A minibinder against a DUF7674 domain-containing protein

The binder covered a mostly helical face of a DUF7674 domain-containing protein from Gammaproteobacteria, along with a loop near its N terminus. On that surface, aromatic residues and valines lay among many aspartates and glutamates. Every structure and outcome here was computed rather than measured, and real binding may differ.

Target sequence: MEFLGYGAQDFMYTEKMETFSQFTTNAIKRFDERTVKAHFEYMSNKLKQASKVEAEYIDVYYVESLMWDIKDKKAKQWGWSLLPNNLRALYREMWGDSDF

Starting binder, 73 residues: NNFSPDMTPAEIFAELMRQVYKRHGETMDKIKAAVNSGKPKSETRKLLAQAKKLEREIRSLRDAREAAIEAAQ

Computed backbone of the complex, before any changes:
């Protein structure tokens, strides 16, 4: 990684968060329960201890990006069934629950 | 605007990257301040949407720079 100028650290953090969300979404697409539960538990615990700023980042960069490109309704419903309550609340606020 | 006709392609990409990272950092600073001071979510979500737009610009510039490097080989 080369020298990072002003603002690059924030983008690296938010980019990592979105990338992790895509890793979780891919695990949902392949029905990898162990991985999905591990990812969700990690992010749920992170949200429980988050500052106000970190909670907004989790909401917008992790939760908003989660499952957005899943076309398979069964996979999306299955992923929804595994969401911990605090992440599910954020997801419902962002996207509604009409598909679940 | 810090562009001139004398700039090399590498200098142009470096300046474009600096400008967009600067705008992104300023936007993220505004988000942090707004959240910490209790501003309504409608305000922070507007700033977050702006931040996500700038993040797309950063990715596009990285892709364009990589393509230019590849084409020069």
């Amino acid at each position: 990684m080369e020298f990072l100028g002003y603002g690059a650290q924030d983008f690296m953090y938010t980019e990592k968060m979105e990338t992790f969300s895509q890793f979780t979404t891919n695990a949902i697409k392949r029905f990898d329960e162990r991985t999905v539960k591990a990812h969700f538990e990690y992010m749920s615990n992170k949200l429980k201890q988050a500052s106000k700023v970190e909670a907004e980042y989790i909401d917008v960069y992790y939760v908003e990006s989660l499952m957005w490109d899943i076309k398979d309704k069964k996979a999306k419903q299955w992923g929804w069934s595994l969401l911990p309550n605090n992440l599910r609340a954020l997801y419902r606020e962002m996207w509604g629950d009409s598909d679940f | 605007n810090n562009f001139s006709p004398d700039m090399t392609p590498a200098e142009i990409f470096a300046e474009l990257m600096r400008q967009v990272y600067k705008r992104h950092g300023e936007t993220m600073d505004k988000i942090k301040a707004a959240v910490n001071s209790g501003k309504p979510k409608s305000e922070t979500r507007k700033l977050l949407a702006q931040a996500k737009k700038l993040e797309r610009e950063i990715r596009s510039l990285r892709d364009a720079r990589e393509a230019a490097i590849e084409a020069a080989q």

The binder's first helix ran past target Tyr6, Asp10, Phe11 and Val53. Its second crossed target Val60, Tyr61 and Phe11, offering lysines and arginines to the surrounding acids. Each variant was built on the best binder so far, called the reference, and compared with it.

With M28L, predicted recognition of the target deteriorated. Met28, on the binder's first helix, had rested against target Asp10 and Tyr57, and the leucine variant could not be placed reliably. A shorter, branched side chain probably fitted that space less well than flexible methionine.

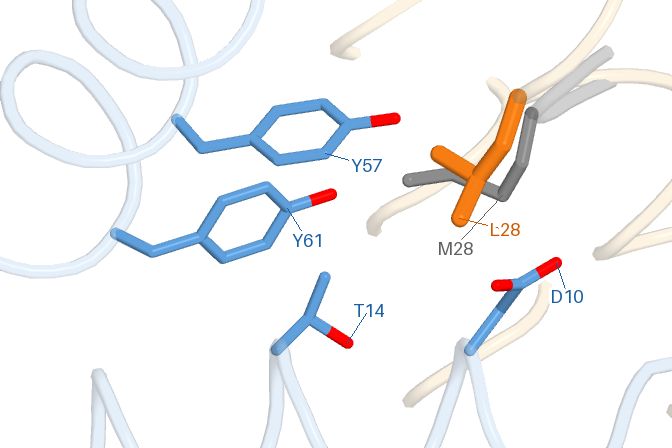
M28L beside target Asp10 and Tyr57, with the old side chain gray, the new one orange and target residues blue. Only one of the repeated predictions is pictured each time, with dashes for its possible hydrogen bonds; only those that persist from model to model count as bonds in the text.

Predicted binding went down with G25A, K32L and E55N together, and no dependable complex emerged. Binder Gly25 had only brushed the target's loop, but Lys32 had formed a salt bridge with target Asp10, and Glu55 had hydrogen-bonded to target Thr14 and Tyr61. Losing those polar links was a plausible cause, though no single change could be blamed.

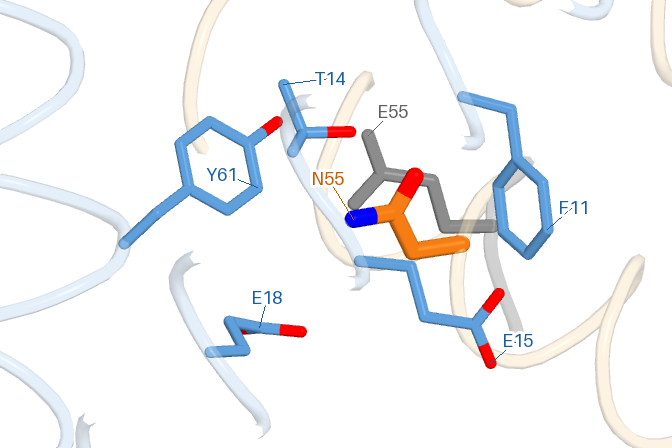
E55N with target Phe11, Thr14 and Tyr61.

With N36D, T44V and L48K, the modelled grip was far looser than before. Binder Asn36 and Thr44 had been marginal, whereas Leu48, on the second helix, had covered target Val60 and Tyr61. The variant had no convincing placement, perhaps because lysine brought a charge onto that hydrophobic patch.

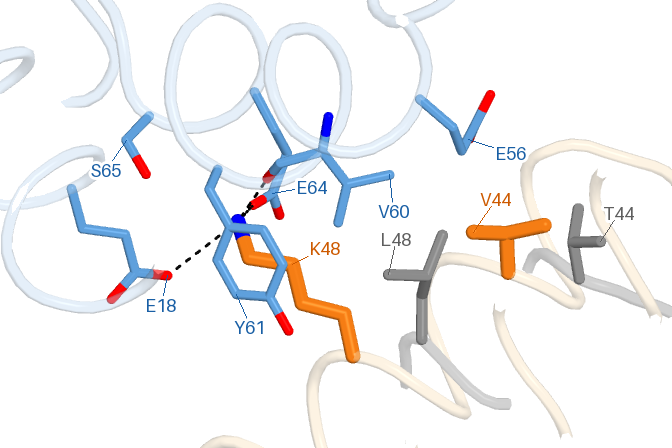
L48K and T44V near target Glu56, Val60 and Tyr61.

Against the target, the Y21V, T44Y and A51I variant was predicted to perform worse than the reference. Binder Tyr21 had lain against target Ala8 and Phe11, while Thr44 and Ala51 had grazed target Glu56 and Tyr61, respectively. Valine may have fallen short, or the larger residues may have crowded the interface; the geometry was too uncertain to tell.

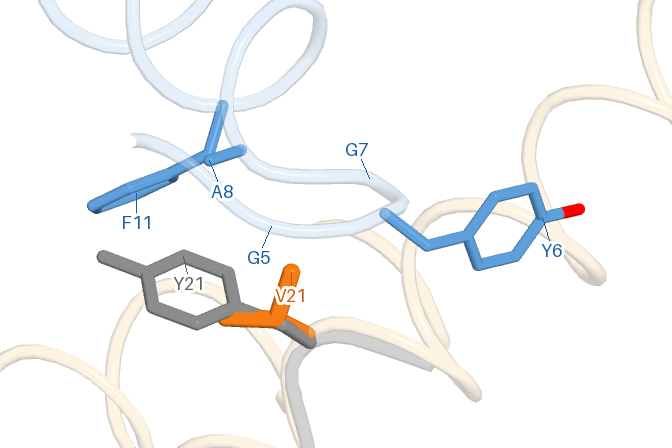
Y21V, laid onto the earlier design's pose, near target Ala8 and Phe11.

The bottom line on H24F was improved predicted binding, and this variant became the reference. On the first helix, phenylalanine met the same target residues as histidine, Asp10 and Phe11, but its nonpolar ring probably suited Phe11 better. Elsewhere, binder Lys22 gained a backbone hydrogen bond to target Tyr6, Val35 reached target Glu56, and Arg59 reached target Phe11. Binder Arg45 lost its salt bridges to target Glu56 and Asp59, which suggested they were dispensable.

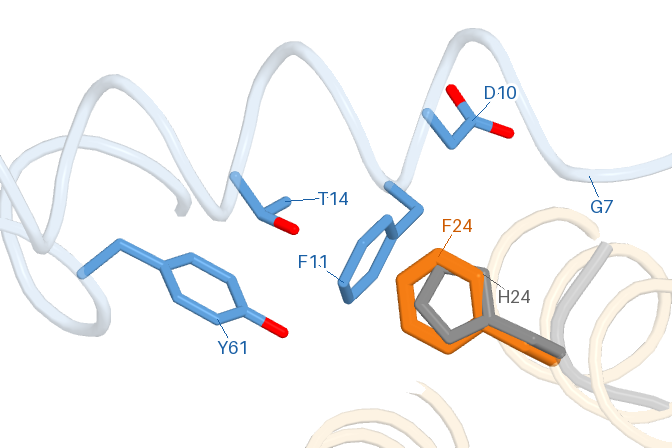
H24F with target Asp10 and Phe11.

Judged against the new reference, the predicted hold of the M17Q, K41L and R59K variant was far looser, with no trustworthy arrangement. Binder Lys41 had paired with target Asp59 and Glu93, which leucine could not do. Binder Arg59 had engaged target Phe11 and Glu18, and Met17 had skimmed target Leu4. The lost charge was a likely contributor, but was not tested alone.

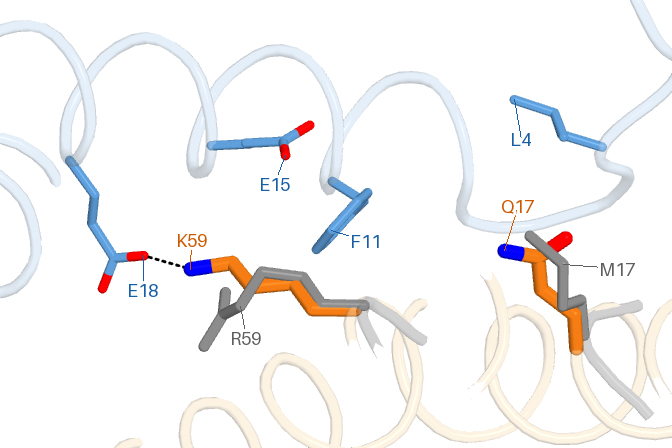
R59K and M17Q with target Leu4, Phe11 and Glu18.

When Y21F, D29N and R59E were made, computed recognition deteriorated sharply and the binder's position became uncertain. Binder position 21 kept a ring, while Asp29, a hydrogen-bond partner of target Tyr6, became neutral. Replacing binder Arg59 put an acid where a salt bridge to target Glu18 had been, so repulsion may have contributed.

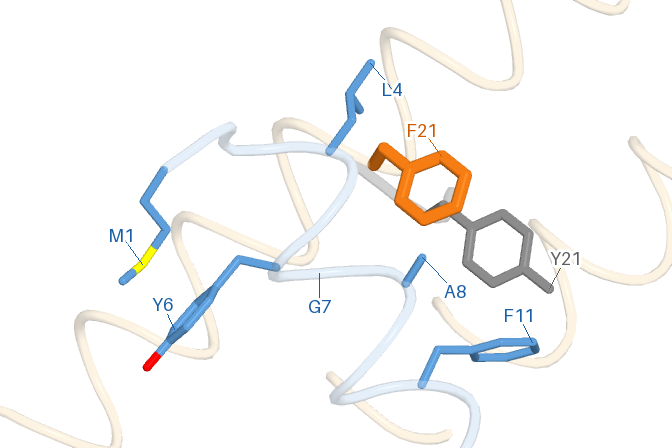
Y21F with target Leu4, Ala8 and Phe11.

With K52M alone, predicted binding went down steeply, leaving no reliable complex. From the second helix, binder Lys52 had bridged target Glu18 and Glu64, hydrogen-bonded to the backbone of target Val60, and leaned on target Tyr61. Methionine offered similar length without the ammonium group, so the charged tip was probably what mattered.

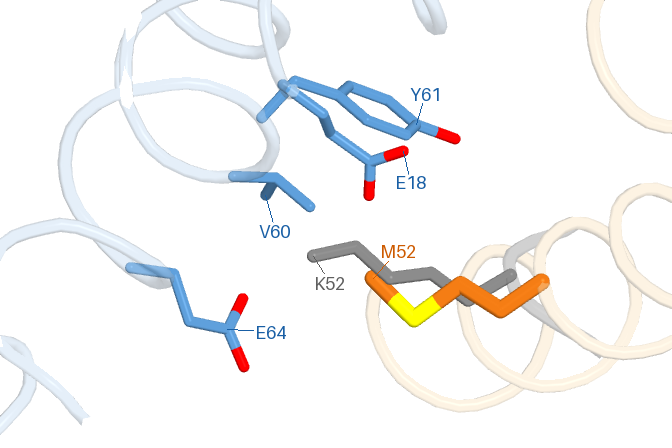
K52M among target Glu18, Val60, Tyr61 and Glu64.

The L48F variant's modelled grip was tighter than before, and the change was carried forward with H24F. In the reference, binder Leu48 had contacted only target Val60; phenylalanine spread across target Glu56, Tyr57, Val60 and Tyr61. Binder Lys41 also gained a salt bridge to target Glu56, and Lys22 settled against target Tyr6, although Arg59 left target Phe11. The patch seemed to favor a broad nonpolar face, consistent with the earlier poor result for the variant carrying lysine here.

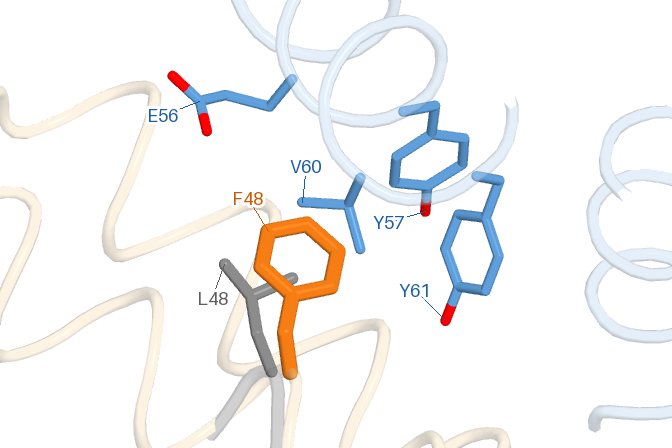
L48F with target Glu56, Tyr57, Val60 and Tyr61.

The Y21L variant was predicted to perform on par with the reference, which stayed in place. Leucine kept this first-helix position in contact with target Ala8 and Phe11, suggesting that an aromatic ring was unnecessary. The salt bridge from binder Lys41 to target Glu56 disappeared at no evident cost.

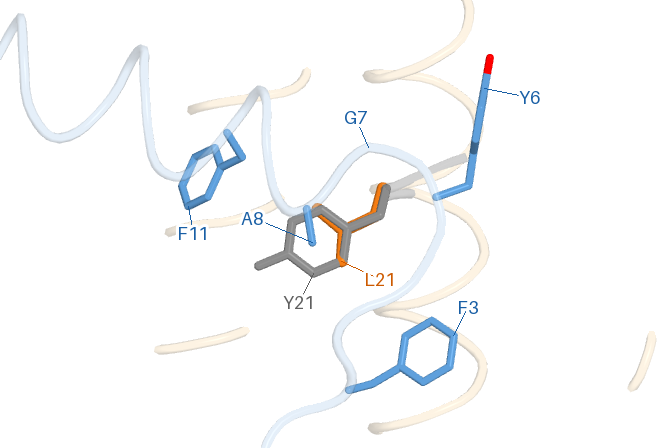
Y21L beside target Ala8 and Phe11.

For G25M, the bottom line was poorer predicted binding. Methionine pressed against target Gly7 and Asp10, where glycine had made little contact. However, binder Lys22 and Asp29 lost their interactions with target Tyr6, and binder Met28 came away from target Asp10. The added bulk apparently disturbed how the first helix sat against the loop.

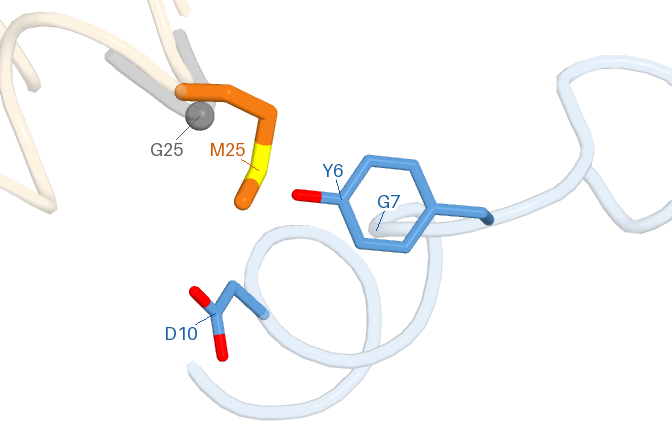
G25M with target Tyr6, Gly7 and Asp10.

Compared with the reference, the Y21W, F24M and E55K variant had a much looser computed hold. Tryptophan traded target Ala8 for Met1, and methionine kept target Phe11 but lost Asp10. Binder Lys55 formed salt bridges with target Glu15 and Glu18, but gave up the hydrogen bonds to target Thr14 and Tyr61, and binder Lys52 lost its bond to the backbone of target Val60. The new charge pairs evidently did not offset the combined losses.

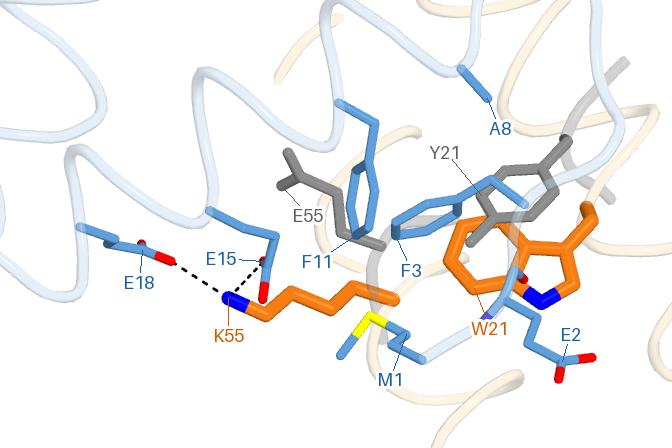
E55K and Y21W with target Met1, Phe11, Glu15 and Glu18.

Once G25N, M28L and E55Y were made, predicted recognition deteriorated greatly, and the binder found no credible seat. This set added bulk beside the target's loop, repeated the unfavorable leucine, and removed the carboxylate that had bonded to target Thr14 and Tyr61. Their shares of the loss could not be separated.

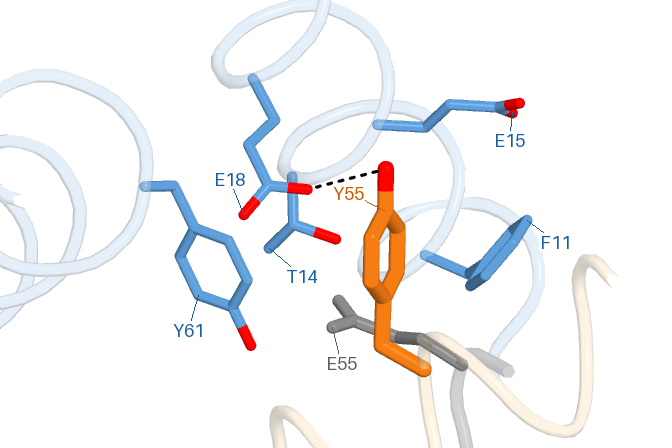
E55Y with target Phe11, Thr14 and Tyr61.

Predicted binding stayed put with V35I, so valine was retained. Either side chain, on the first helix, met the target's Lys52, Val53 and Glu56, and the extra carbon found no new partner.

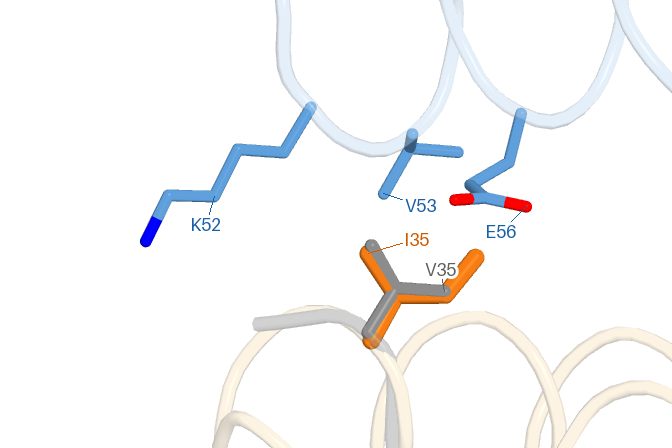
V35I with target Lys52, Val53 and Glu56.

The D29Y variant's expected grip was no tighter or looser than before, and it was not kept. Binder Asp29 had hydrogen-bonded to target Tyr6 while sitting near the like charge of target Asp10. Tyrosine made no lasting contact, so the lost bond and the relieved repulsion may have cancelled.

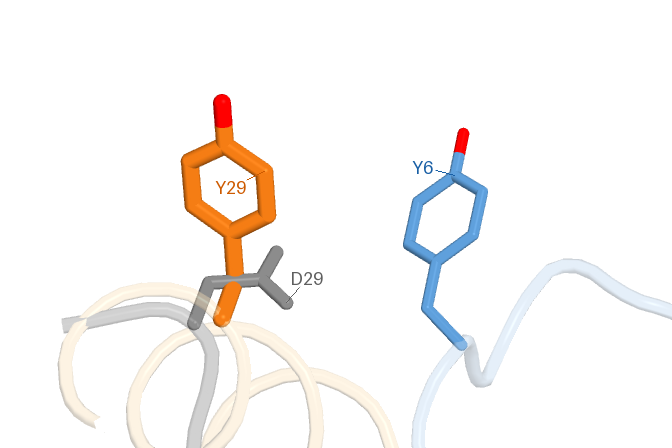
D29Y near target Tyr6.

Against the target, R45Y was computed to perform about as well as the reference, and was not carried forward. By then binder Arg45, on the second helix, contacted only target Met94. Tyrosine had no consistent partner, again suggesting that this position contributed little.

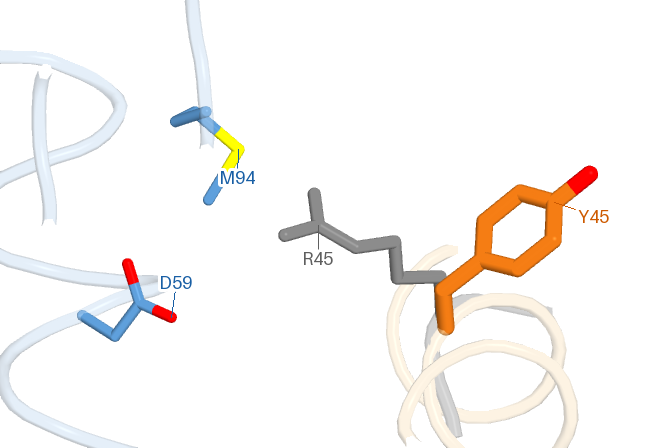
R45Y near target Asp59 and Met94.

The upshot of K22M was that predicted binding was unaffected, and lysine stayed. Both side chains lay against target Tyr6 from the first helix, so the charge seemed unimportant here, in contrast to the same swap at binder Lys52.

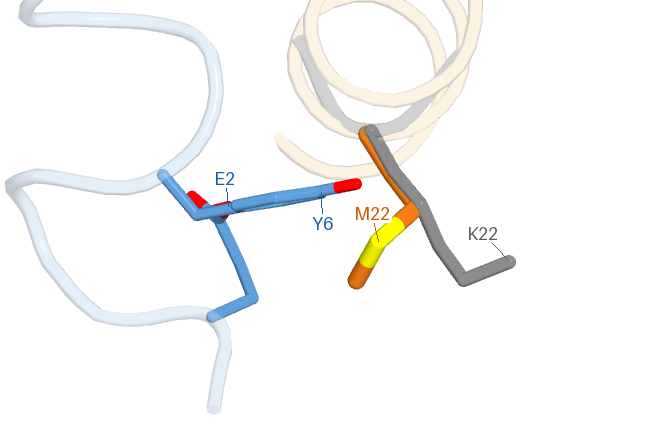
K22M with target Glu2 and Tyr6.

Judged against the reference, the modelled hold of the F24Q, N36L and R62V variant was far looser. Glutamine only grazed target Asp10 and Phe11, where the ring had been well seated, and valine abolished the salt bridge from binder Arg62 to target Glu15. Binder Leu36 gained contact with target Val53, apparently too little to compensate.

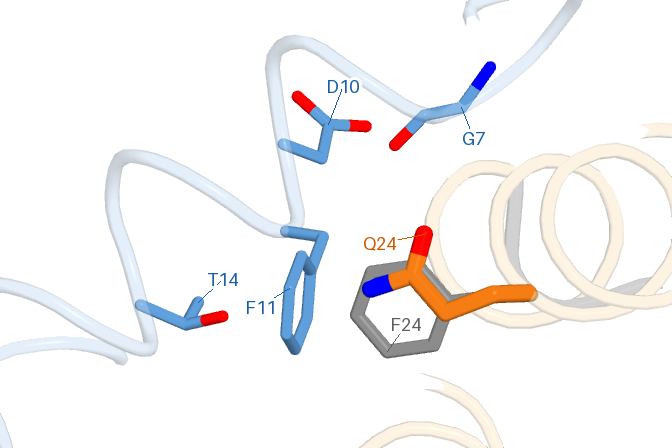
F24Q with target Gly7, Asp10, Phe11 and Thr14.

With Y21L, K32R and R65H, predicted recognition improved, and all three changes were kept. Binder Arg32 preserved lysine's salt bridge to target Asp10 and its contact with target Val53, and added a hydrogen bond to target Tyr57, as its broad guanidinium group allowed. Binder Leu21 held target Phe11 but lost Ala8, and binder Arg59 returned to Phe11. Position 65, on the second helix, had no stable contact before or after. Since Y21L alone had been neutral, K32R was a plausible contributor, but no variant isolated it.

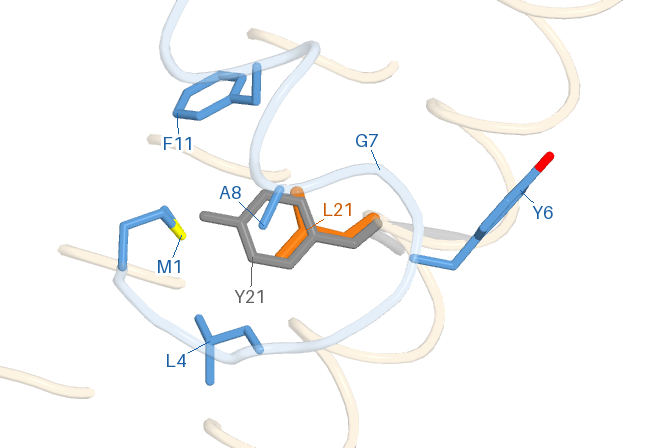
Y21L near target Tyr6, Ala8 and Phe11.

That variant was the best overall. It carried Y21L, H24F, K32R, L48F and R65H, had a confidently modelled interface, and was predicted to bind far better than the start.

Final binder: NNFSPDMTPAEIFAELMRQVLKRFGETMDKIRAAVNSGKPKSETRKLFAQAKKLEREIRSLRDAHEAAIEAAQ

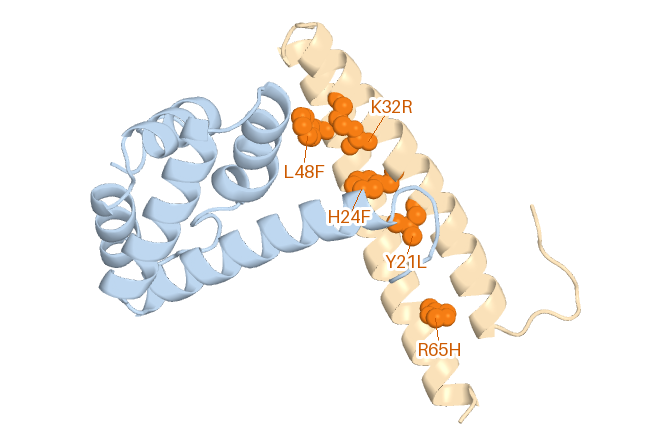
The final complex, with the target pale blue, the binder pale orange and side chains that differ from the start as orange spheres.

The predictions favored a binder with phenylalanine at position 24, against target Phe11, and at 48, across target Tyr57, Val60 and Tyr61. On the binder's first helix, they accepted leucine or tyrosine at 21 and preferred glycine at 25 and methionine at 28, with arginine at 32 linking target Asp10 and Tyr57 in the best design. On the second helix, the clearest requirement was Lys52, facing target Glu18 and Glu64. Keeping binder Lys41, Glu55, Arg59 and Arg62 was also favored, though only on the evidence of combined changes. Binder positions 22, 29, 35 and 45 tolerated the single changes tried. The predictions argued against bulk at 25, leucine at 28 and an uncharged residue at 52, and less directly against a polar side chain at 24, a charge at 48 or an acid at 59.